User: Which surface of this gammaproteobacterial Rieske domain-containing protein does the nanobody cover? Both chains are numbered sequentially, without an antibody numbering scheme.

Target: MAFHGLIRLDQLYDGYRGVFRIGREEILLLQQEGRVYLLDNRCPHQGFPLDRGTLRGERLICPRHGFAFHIERGDCFQASSCSLRIWSVAYQGSVIGVEF

Starting nanobody: QVQLQESGGGLVQAGGSLRLSCAASAALRRFVAMGWYRQAPGKERAAAAAANNDGTTFAADSVKGRFTISRDNAKNTVYLQMNSLKPEDTAVYYCAAIRLRRGLHFYWGQGTQVTVSS

Modelled complex:
């Protein structure tokens, strides 16, 4: 496994939203209420970028068809057959990242 | 639950200094980082300075060279020495402890007001 740095701790704030590309992965980073979440940025239905979506509580809503995903678990509110990958957060030397 | 208690805030004239303290209810080594965030009126809470558990530190560009963070592991306490204070440093300062479990989780103190008059 290798560490992939995304952002420094001092660049984060509640309400932060950023998209990071690591190899073939496009990862959405969200910070809300003191918690950092890492999710796939592509809606599993048609690949629309979720960073343009609406965050209501713990639900990230895709702007195209309104599919909602739980930001901690990744499950889709409207369909059990679709979900987002949730990435584990890693931390090294004041840098927030992911390992894979 | 982790509890953080800030102290040391107050009113100070520009060019002055303050020292903030943050006592944690748990051993500091349980956190990947501890530090200070601040929130000025009408702005979002933002990192000011932090110390990692490996001894490295970071500071926001706006406070580099003026703010120094240190820790006392025996007292579970983190300090922020703020020098050469400016009116734009006026904010509520929050102690933060950052824990890595399944994700990154911020624990906050109640905040202490720092007001820098011109």
């Amino acid at each position: 496994m290798a560490f992939h740095g995304l952002i420094r701790l001092d660049q984060l704030y509640d309400g932060y939203r950023g998209v990071f590309r690591i190899g073939r992965e496009e990862i959405l980073l969200l910070q809300q209420e003191g918690r950092v979440y890492l999710l796939d940025n592509r809606c599993p239905h048609q690949g629309f970028p979720l960073d343009r979506g609406t965050l209501r509580g713990e639900r990230l809503i895709c702007p195209r068809h309104g599919f909602a995903f739980h930001i901690e678990r990744g499950d889709c509110f409207q369909a059990s057959s679709c979900s987002l990958r949730i990435w584990s957060v890693a931390y090294q030397g004041s840098v927030i990242g992911v390992e894979f | 639950q982790v509890q953080l208690q800030e102290s040391g805030g107050g009113l100070v004239q520009a060019g002055g200094s303050l020292r903030l303290s943050c006592a944690a209810s748990a051993a500091l080594r349980r956190f990947v980082a501890m530090g200070w965030y601040r929130q000025a009126p009408g702005k979002e809470r933002a990192a000011a300075a932090a110390a990692n558990n490996d001894g490295t530190t970071f500071a926001a560009d706006s406070v580099k060279g003026r703010f120094t963070i240190s820790r006392d592991n025996a007292k579970n306490t983190v300090y922020l020495q703020m020098n050469s204070l400016k009116p734009e440093d006026t904010a509520v300062y929050y102690c933060a402890a950052i824990r890595l479990r399944r994700g990154l989780h911020f624990y906050w103190g109640q905040g202490t007001q720092v007001t820098v008059s011109s």

Expert: It covers strand residues including Arg35, Val36, Tyr91 and Ile96, the loop residues Gly34, Val89 and Ser94, and helical Leu9 and Asp10. All structures and binding effects here come from computation, not measurement.

User: Does the V32M mutant bind less or more avidly than the starting baseline?

Expert: Less avidly, it is predicted. In CDR1, Val32 rests against the target's Tyr91. With methionine no reliable binding position emerges, perhaps because the longer chain fits poorly there.

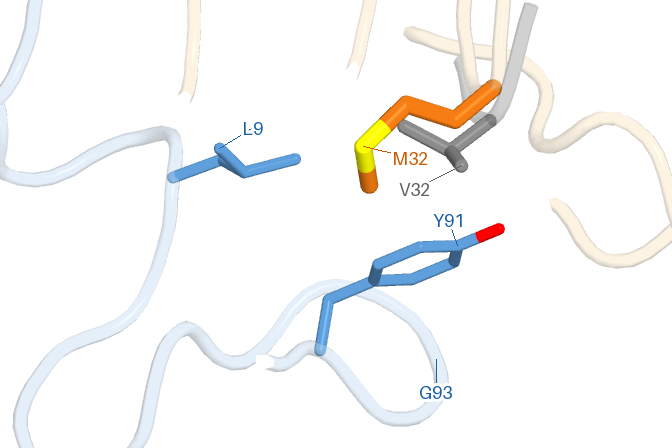
V32M near target Leu9, Tyr91 and Gly93, with the old side chain gray, the new one orange and target residues blue. The close-ups each come from a single predicted structure, whose polar contacts are dashed; the text follows the consensus of the predictions, so the two can differ.

User: What happens to affinity with N52L?

Expert: Predicted affinity holds about steady, so the baseline stays. CDR2's Asn52 hydrogen-bonds to target Tyr91 and Ser94. Leucine gives up those bonds but lies against Gly93 and Ser94, and added contacts elsewhere may compensate.

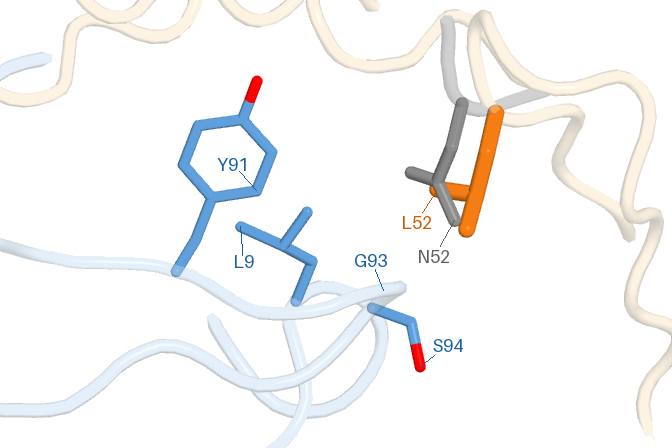
N52L near target Tyr91, Gly93 and Ser94.

User: Is binding gained or reduced with L100W?

Expert: Gained, by a large predicted margin, making this the baseline. CDR3's Leu100 touches only the target's Val89, while tryptophan also covers Ala90 and Tyr91. Its broad ring plausibly buries more nonpolar surface, although the binder's Leu104 loses a backbone hydrogen bond to target Val36.

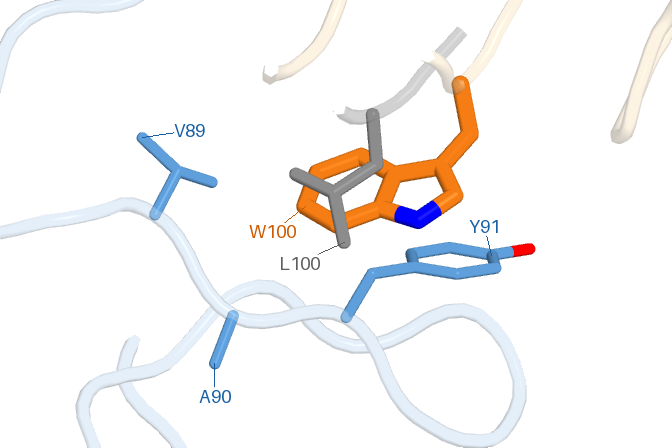
L100W beside target Val89, Ala90 and Tyr91.

User: Are V32I, N52F and F106V tolerated together?

Expert: No, much of the predicted affinity is lost, and the placement becomes uncertain. In the baseline, Val32 meets target Tyr91, Asn52 grazes Ser94, and CDR3's Phe106 sits against Leu12, Gln31 and Gly34. No single replacement can be blamed.

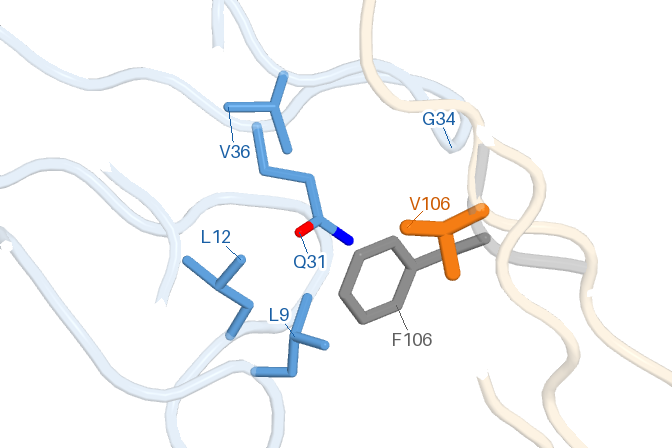
F106V near target Leu12, Gln31 and Gly34.

User: Does combining L104I, H105F and F106P make binding less or more avid?

Expert: Far less avid, by prediction, with no dependable complex. This CDR3 stretch touches target Leu9, Gly34, Val36, Val89 and Ile96. Proline lacks a backbone NH and could disrupt the hydrogen bonding between binder position 106 and Gly34, but the other replacements may also contribute.

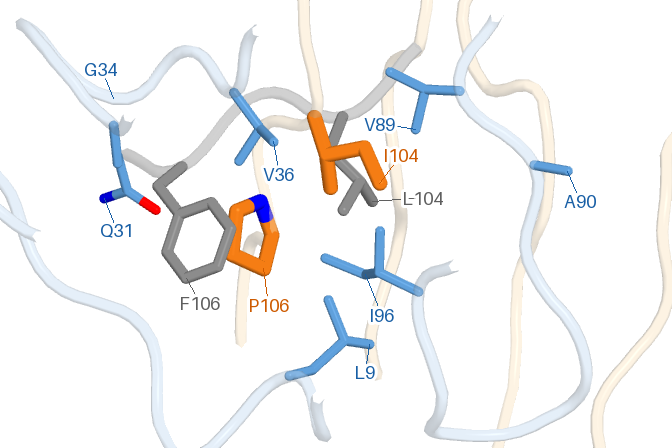
L104I and F106P near target Gly34, Val36 and Ile96.

User: What does F106I do to affinity?

Expert: Predicted affinity falls steeply, and the nanobody finds no clear position. In this baseline, isoleucine may be unable to match the ring's reach across the target's Leu12, Gln31 and Gly34.

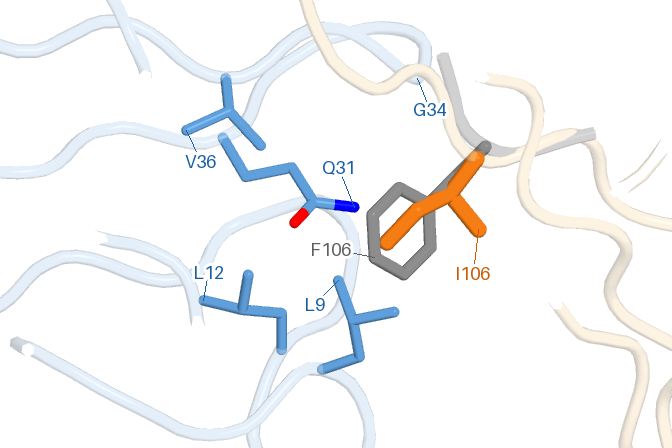
F106I overlaid on the baseline pose, near target Leu12, Gln31 and Gly34.

User: Is binding gained or reduced with A33I, F58Y and I98L?

Expert: Greatly reduced in the model, with no trustworthy placement. The binder's Ala33 brushes target Leu9, CDR3's Ile98 presses against it, and CDR2's Phe58 lies on Asp10. All three replacements alter the face meeting that helix, so their effects are entangled.

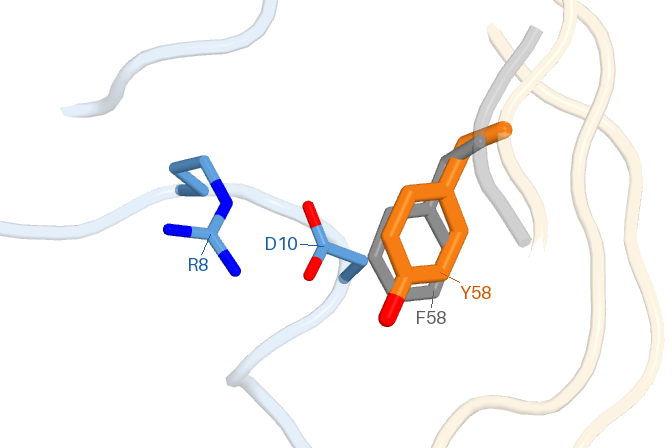
F58Y overlaid on the baseline pose, near target Arg8 and Asp10.

User: Is I98L tolerated alone?

Expert: No, predicted affinity drops sharply and the complex is again uncertain. Leucine matches isoleucine in size but branches farther out, suggesting that shape matters against target Leu9. This could explain the preceding result, leaving A33I and F58Y unjudged.

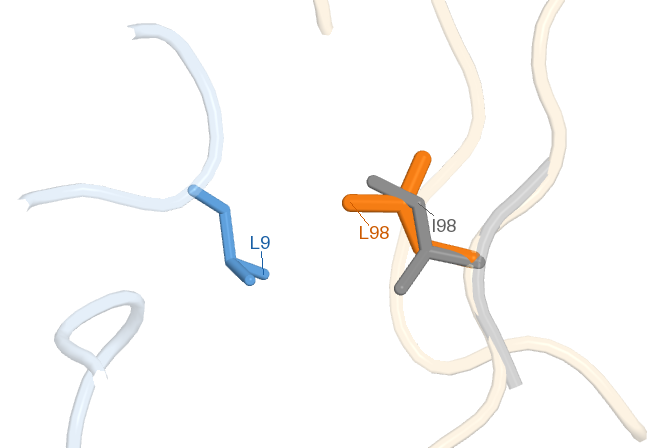
I98L overlaid on the baseline pose, beside target Leu9.

User: Does the F106Y mutant bind less or more avidly?

Expert: Much less avidly, the prediction says, with no settled position. Tyrosine keeps the ring, so aromatic character is not enough. Its hydroxyl may be hard to accommodate near target Leu12 and Gln31.

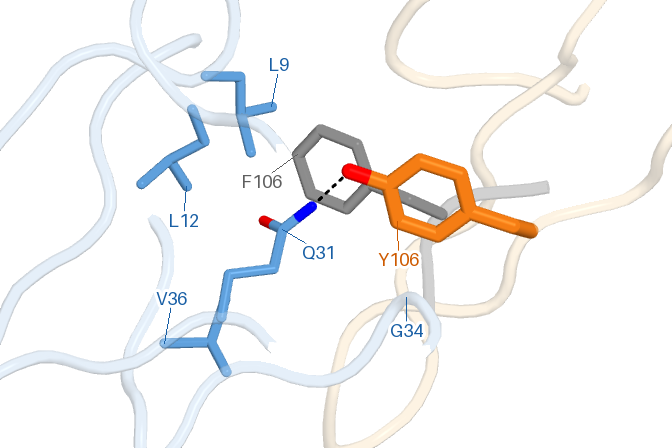
F106Y near target Leu12, Gln31 and Gly34.

User: What happens to affinity with F106D?

Expert: Computed affinity falls a long way, and the nanobody docks differently. Instead of meeting target Gly34, aspartate forms salt bridges with Arg59 and Arg73, close to the like charge of Asp75. A charge apparently suits the original site poorly.

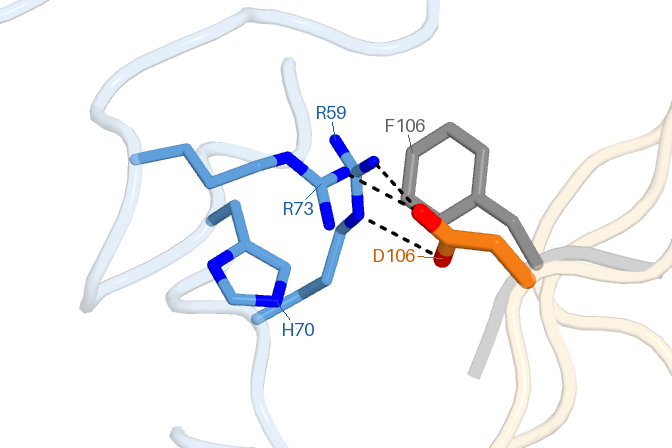
F106D near target Arg59, His70 and Arg73, with the baseline binder overlaid on the mutant's pose.

User: Is binding gained or reduced with W100V?

Expert: Heavily reduced, as modelled, and no placement is convincing. Tryptophan spans target Val89, Ala90 and Tyr91. Valine, shorter even than the original leucine, probably cannot reach enough of that surface.

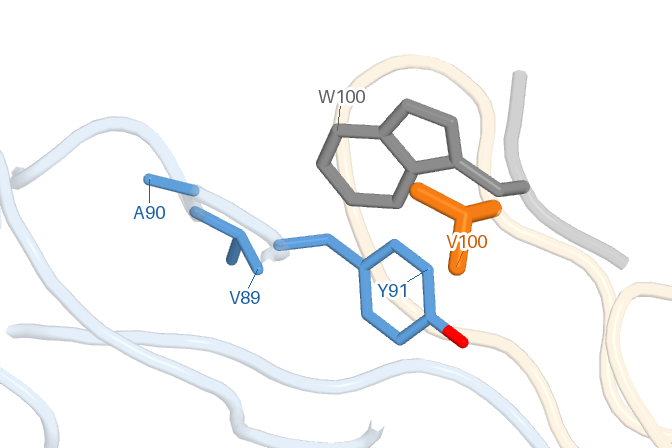
W100V overlaid on the baseline pose, beside target Val89, Ala90 and Tyr91.

User: Is F106T tolerated without loss of affinity?

Expert: No, the predicted loss is large, with no reliable complex. Small, polar threonine presumably cannot reproduce phenylalanine's packing against target Leu12 and Gln31. The baseline still carries only L100W.

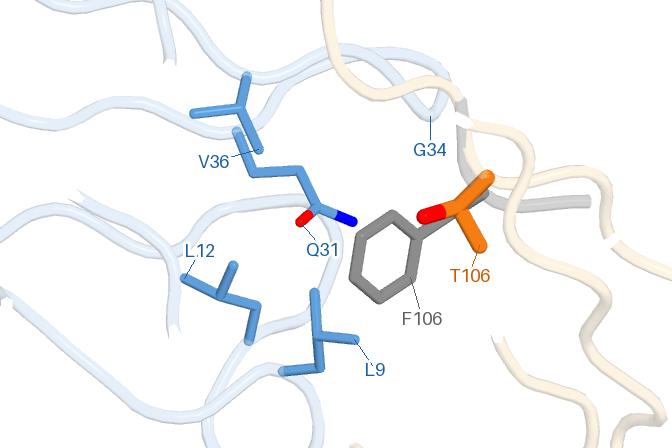
F106T near target Leu12, Gln31 and Gly34.

User: With W100L, R102G and G103I, is binding less or more avid?

Expert: Far more avid, by prediction, and this becomes the baseline. Arg102 and Gly103 in CDR3 have no steady target contacts. Now, in a shifted pose, Gly102 makes a backbone hydrogen bond with target Val89, and Ile103 nestles against target Arg35, Tyr37 and Glu72. The restored Leu100 touches Val89 and Ala90.

Only R102G and G103I distinguish this mutant from the start, so they share the credit for that advance. Glycine may let the loop bend while isoleucine supplies new packing.

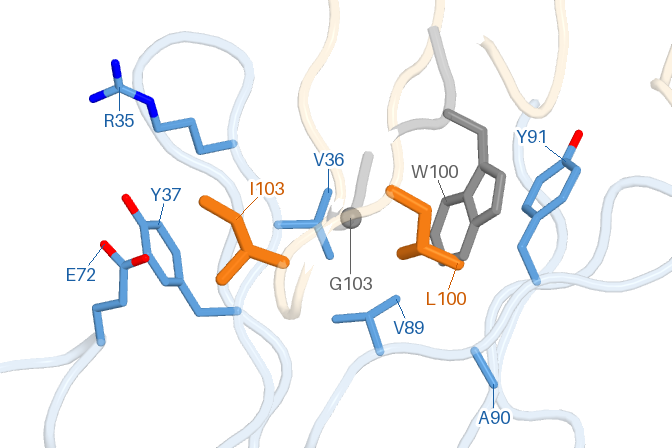
W100L and G103I near target Arg35, Tyr37, Glu72, Val89 and Ala90.

User: What does G102H do to affinity?

Expert: Predicted affinity holds roughly steady, and the baseline keeps glycine. Histidine preserves the backbone bond to target Val89 and adds contact with Glu72, so glycine's flexibility seems not to be essential.

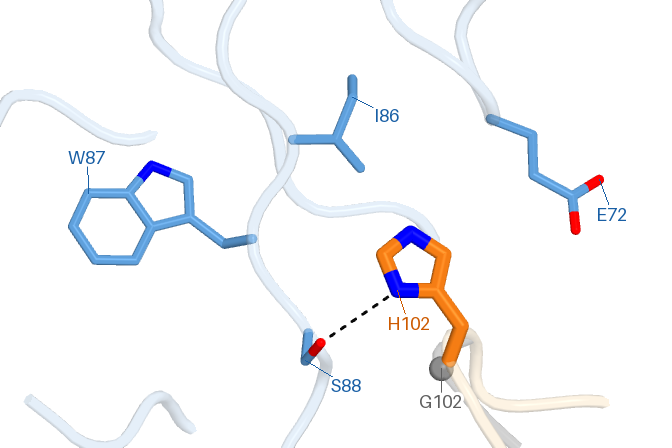
G102H near target Glu72, Trp87 and Ser88.

User: Is binding gained or reduced with T56S, G102R and I103L?

Expert: Sharply reduced, according to the model. CDR2's position 56 still just skims target Gly93, and Leu103 keeps isoleucine's partners. Arg102 trades the backbone bond to Val89 for a salt bridge and hydrogen bond with Glu72. That may be a poor exchange, but the three replacements cannot be separated.

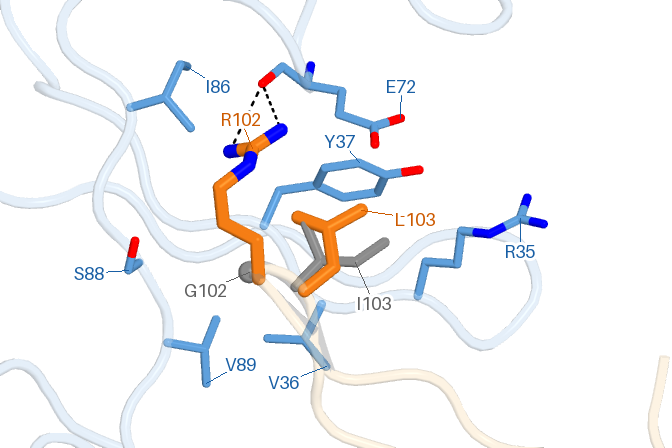
I103L and G102R near target Arg35, Tyr37, Glu72 and Val89.

User: Are L100Q, G102W and L104Q tolerated together?

Expert: No, much predicted affinity is lost, along with any clear placement. The binder's two leucines cover target Val36, Val89, Ala90, Tyr91 and Ile96. Polar glutamines probably suit this greasy patch badly, though the bulk of Trp102 could also matter.

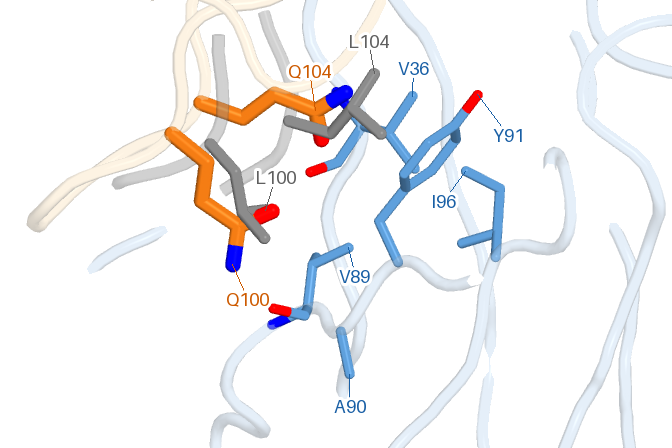
L104Q and L100Q overlaid on the baseline pose, near target Val36, Val89 and Ile96.

User: Does the L104M mutant bind less or more avidly?

Expert: About equally avidly in the prediction, so leucine stays. Methionine, also nonpolar, keeps the backbone bond to target Val36 and the packing against Val36, Val89, Tyr91 and Ile96.

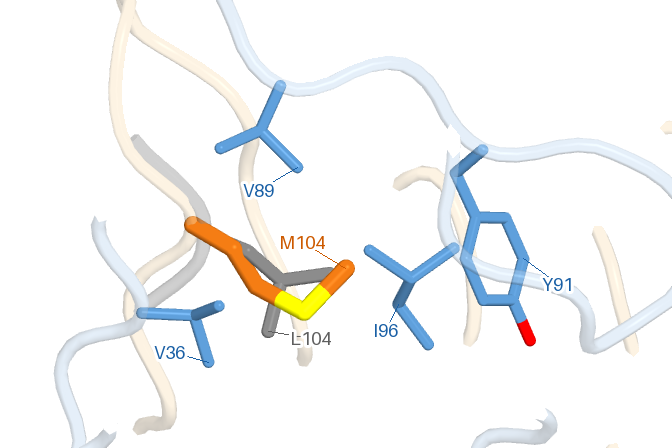
L104M among target Val36, Val89, Tyr91 and Ile96.

User: What happens to affinity when F106I enters the present baseline?

Expert: Predicted affinity rises, and the replacement is kept. Isoleucine retains the backbone bond and packing with target Gly34 but loses Leu9. Elsewhere, binder Glu44, Ala47 and Phe58 gain contacts with target Tyr13, Leu9 and Ser94, respectively. In this baseline Phe106 already lacks its Leu12 and Gln31 contacts, which may explain why the ring is dispensable here but not in the Trp100 design.

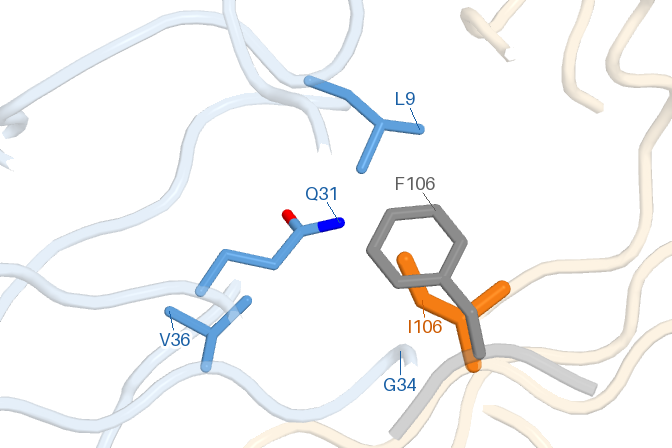
F106I near target Leu9, Gln31, Gly34 and Val36.

User: Which design is best overall?

Expert: The one carrying R102G, G103I and F106I. It is predicted to bind far better than the start, with a confidently modelled interface.

Final nanobody: QVQLQESGGGLVQAGGSLRLSCAASAALRRFVAMGWYRQAPGKERAAAAAANNDGTTFAADSVKGRFTISRDNAKNTVYLQMNSLKPEDTAVYYCAAIRLRGILHIYWGQGTQVTVSS

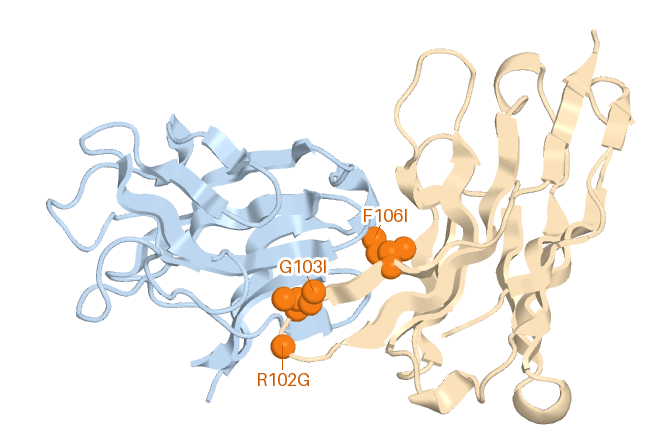
The whole final complex, with the target pale blue, the binder pale orange and side chains differing from the start as orange spheres.

User: What does this target want from a binder?

Expert: The predictions favor a CDR3 whose backbone hydrogen-bonds to target Val89, Val36 and Gly34 through binder positions 102, 104 and 106, with nonpolar side chains alongside. They favor isoleucine at 98 against Leu9, leucine or, in the earlier pose, tryptophan at 100 over Val89 to Tyr91, and leucine or methionine at 104. Glycine or histidine at 102 goes well with Ile103, which reaches target Arg35, Tyr37 and Glu72. Outside CDR3, the binder's Val32 supports the contact with target Tyr91, while position 52 accepts asparagine or leucine in the starting design.

They disfavor methionine at 32, leucine at 98, valine at 100 and polar or charged side chains at 106, each in the baseline where it is tried. The preferred nonpolar residue at 106 depends on the rest of the loop: phenylalanine with Trp100, and isoleucine with Leu100, Gly102 and Ile103.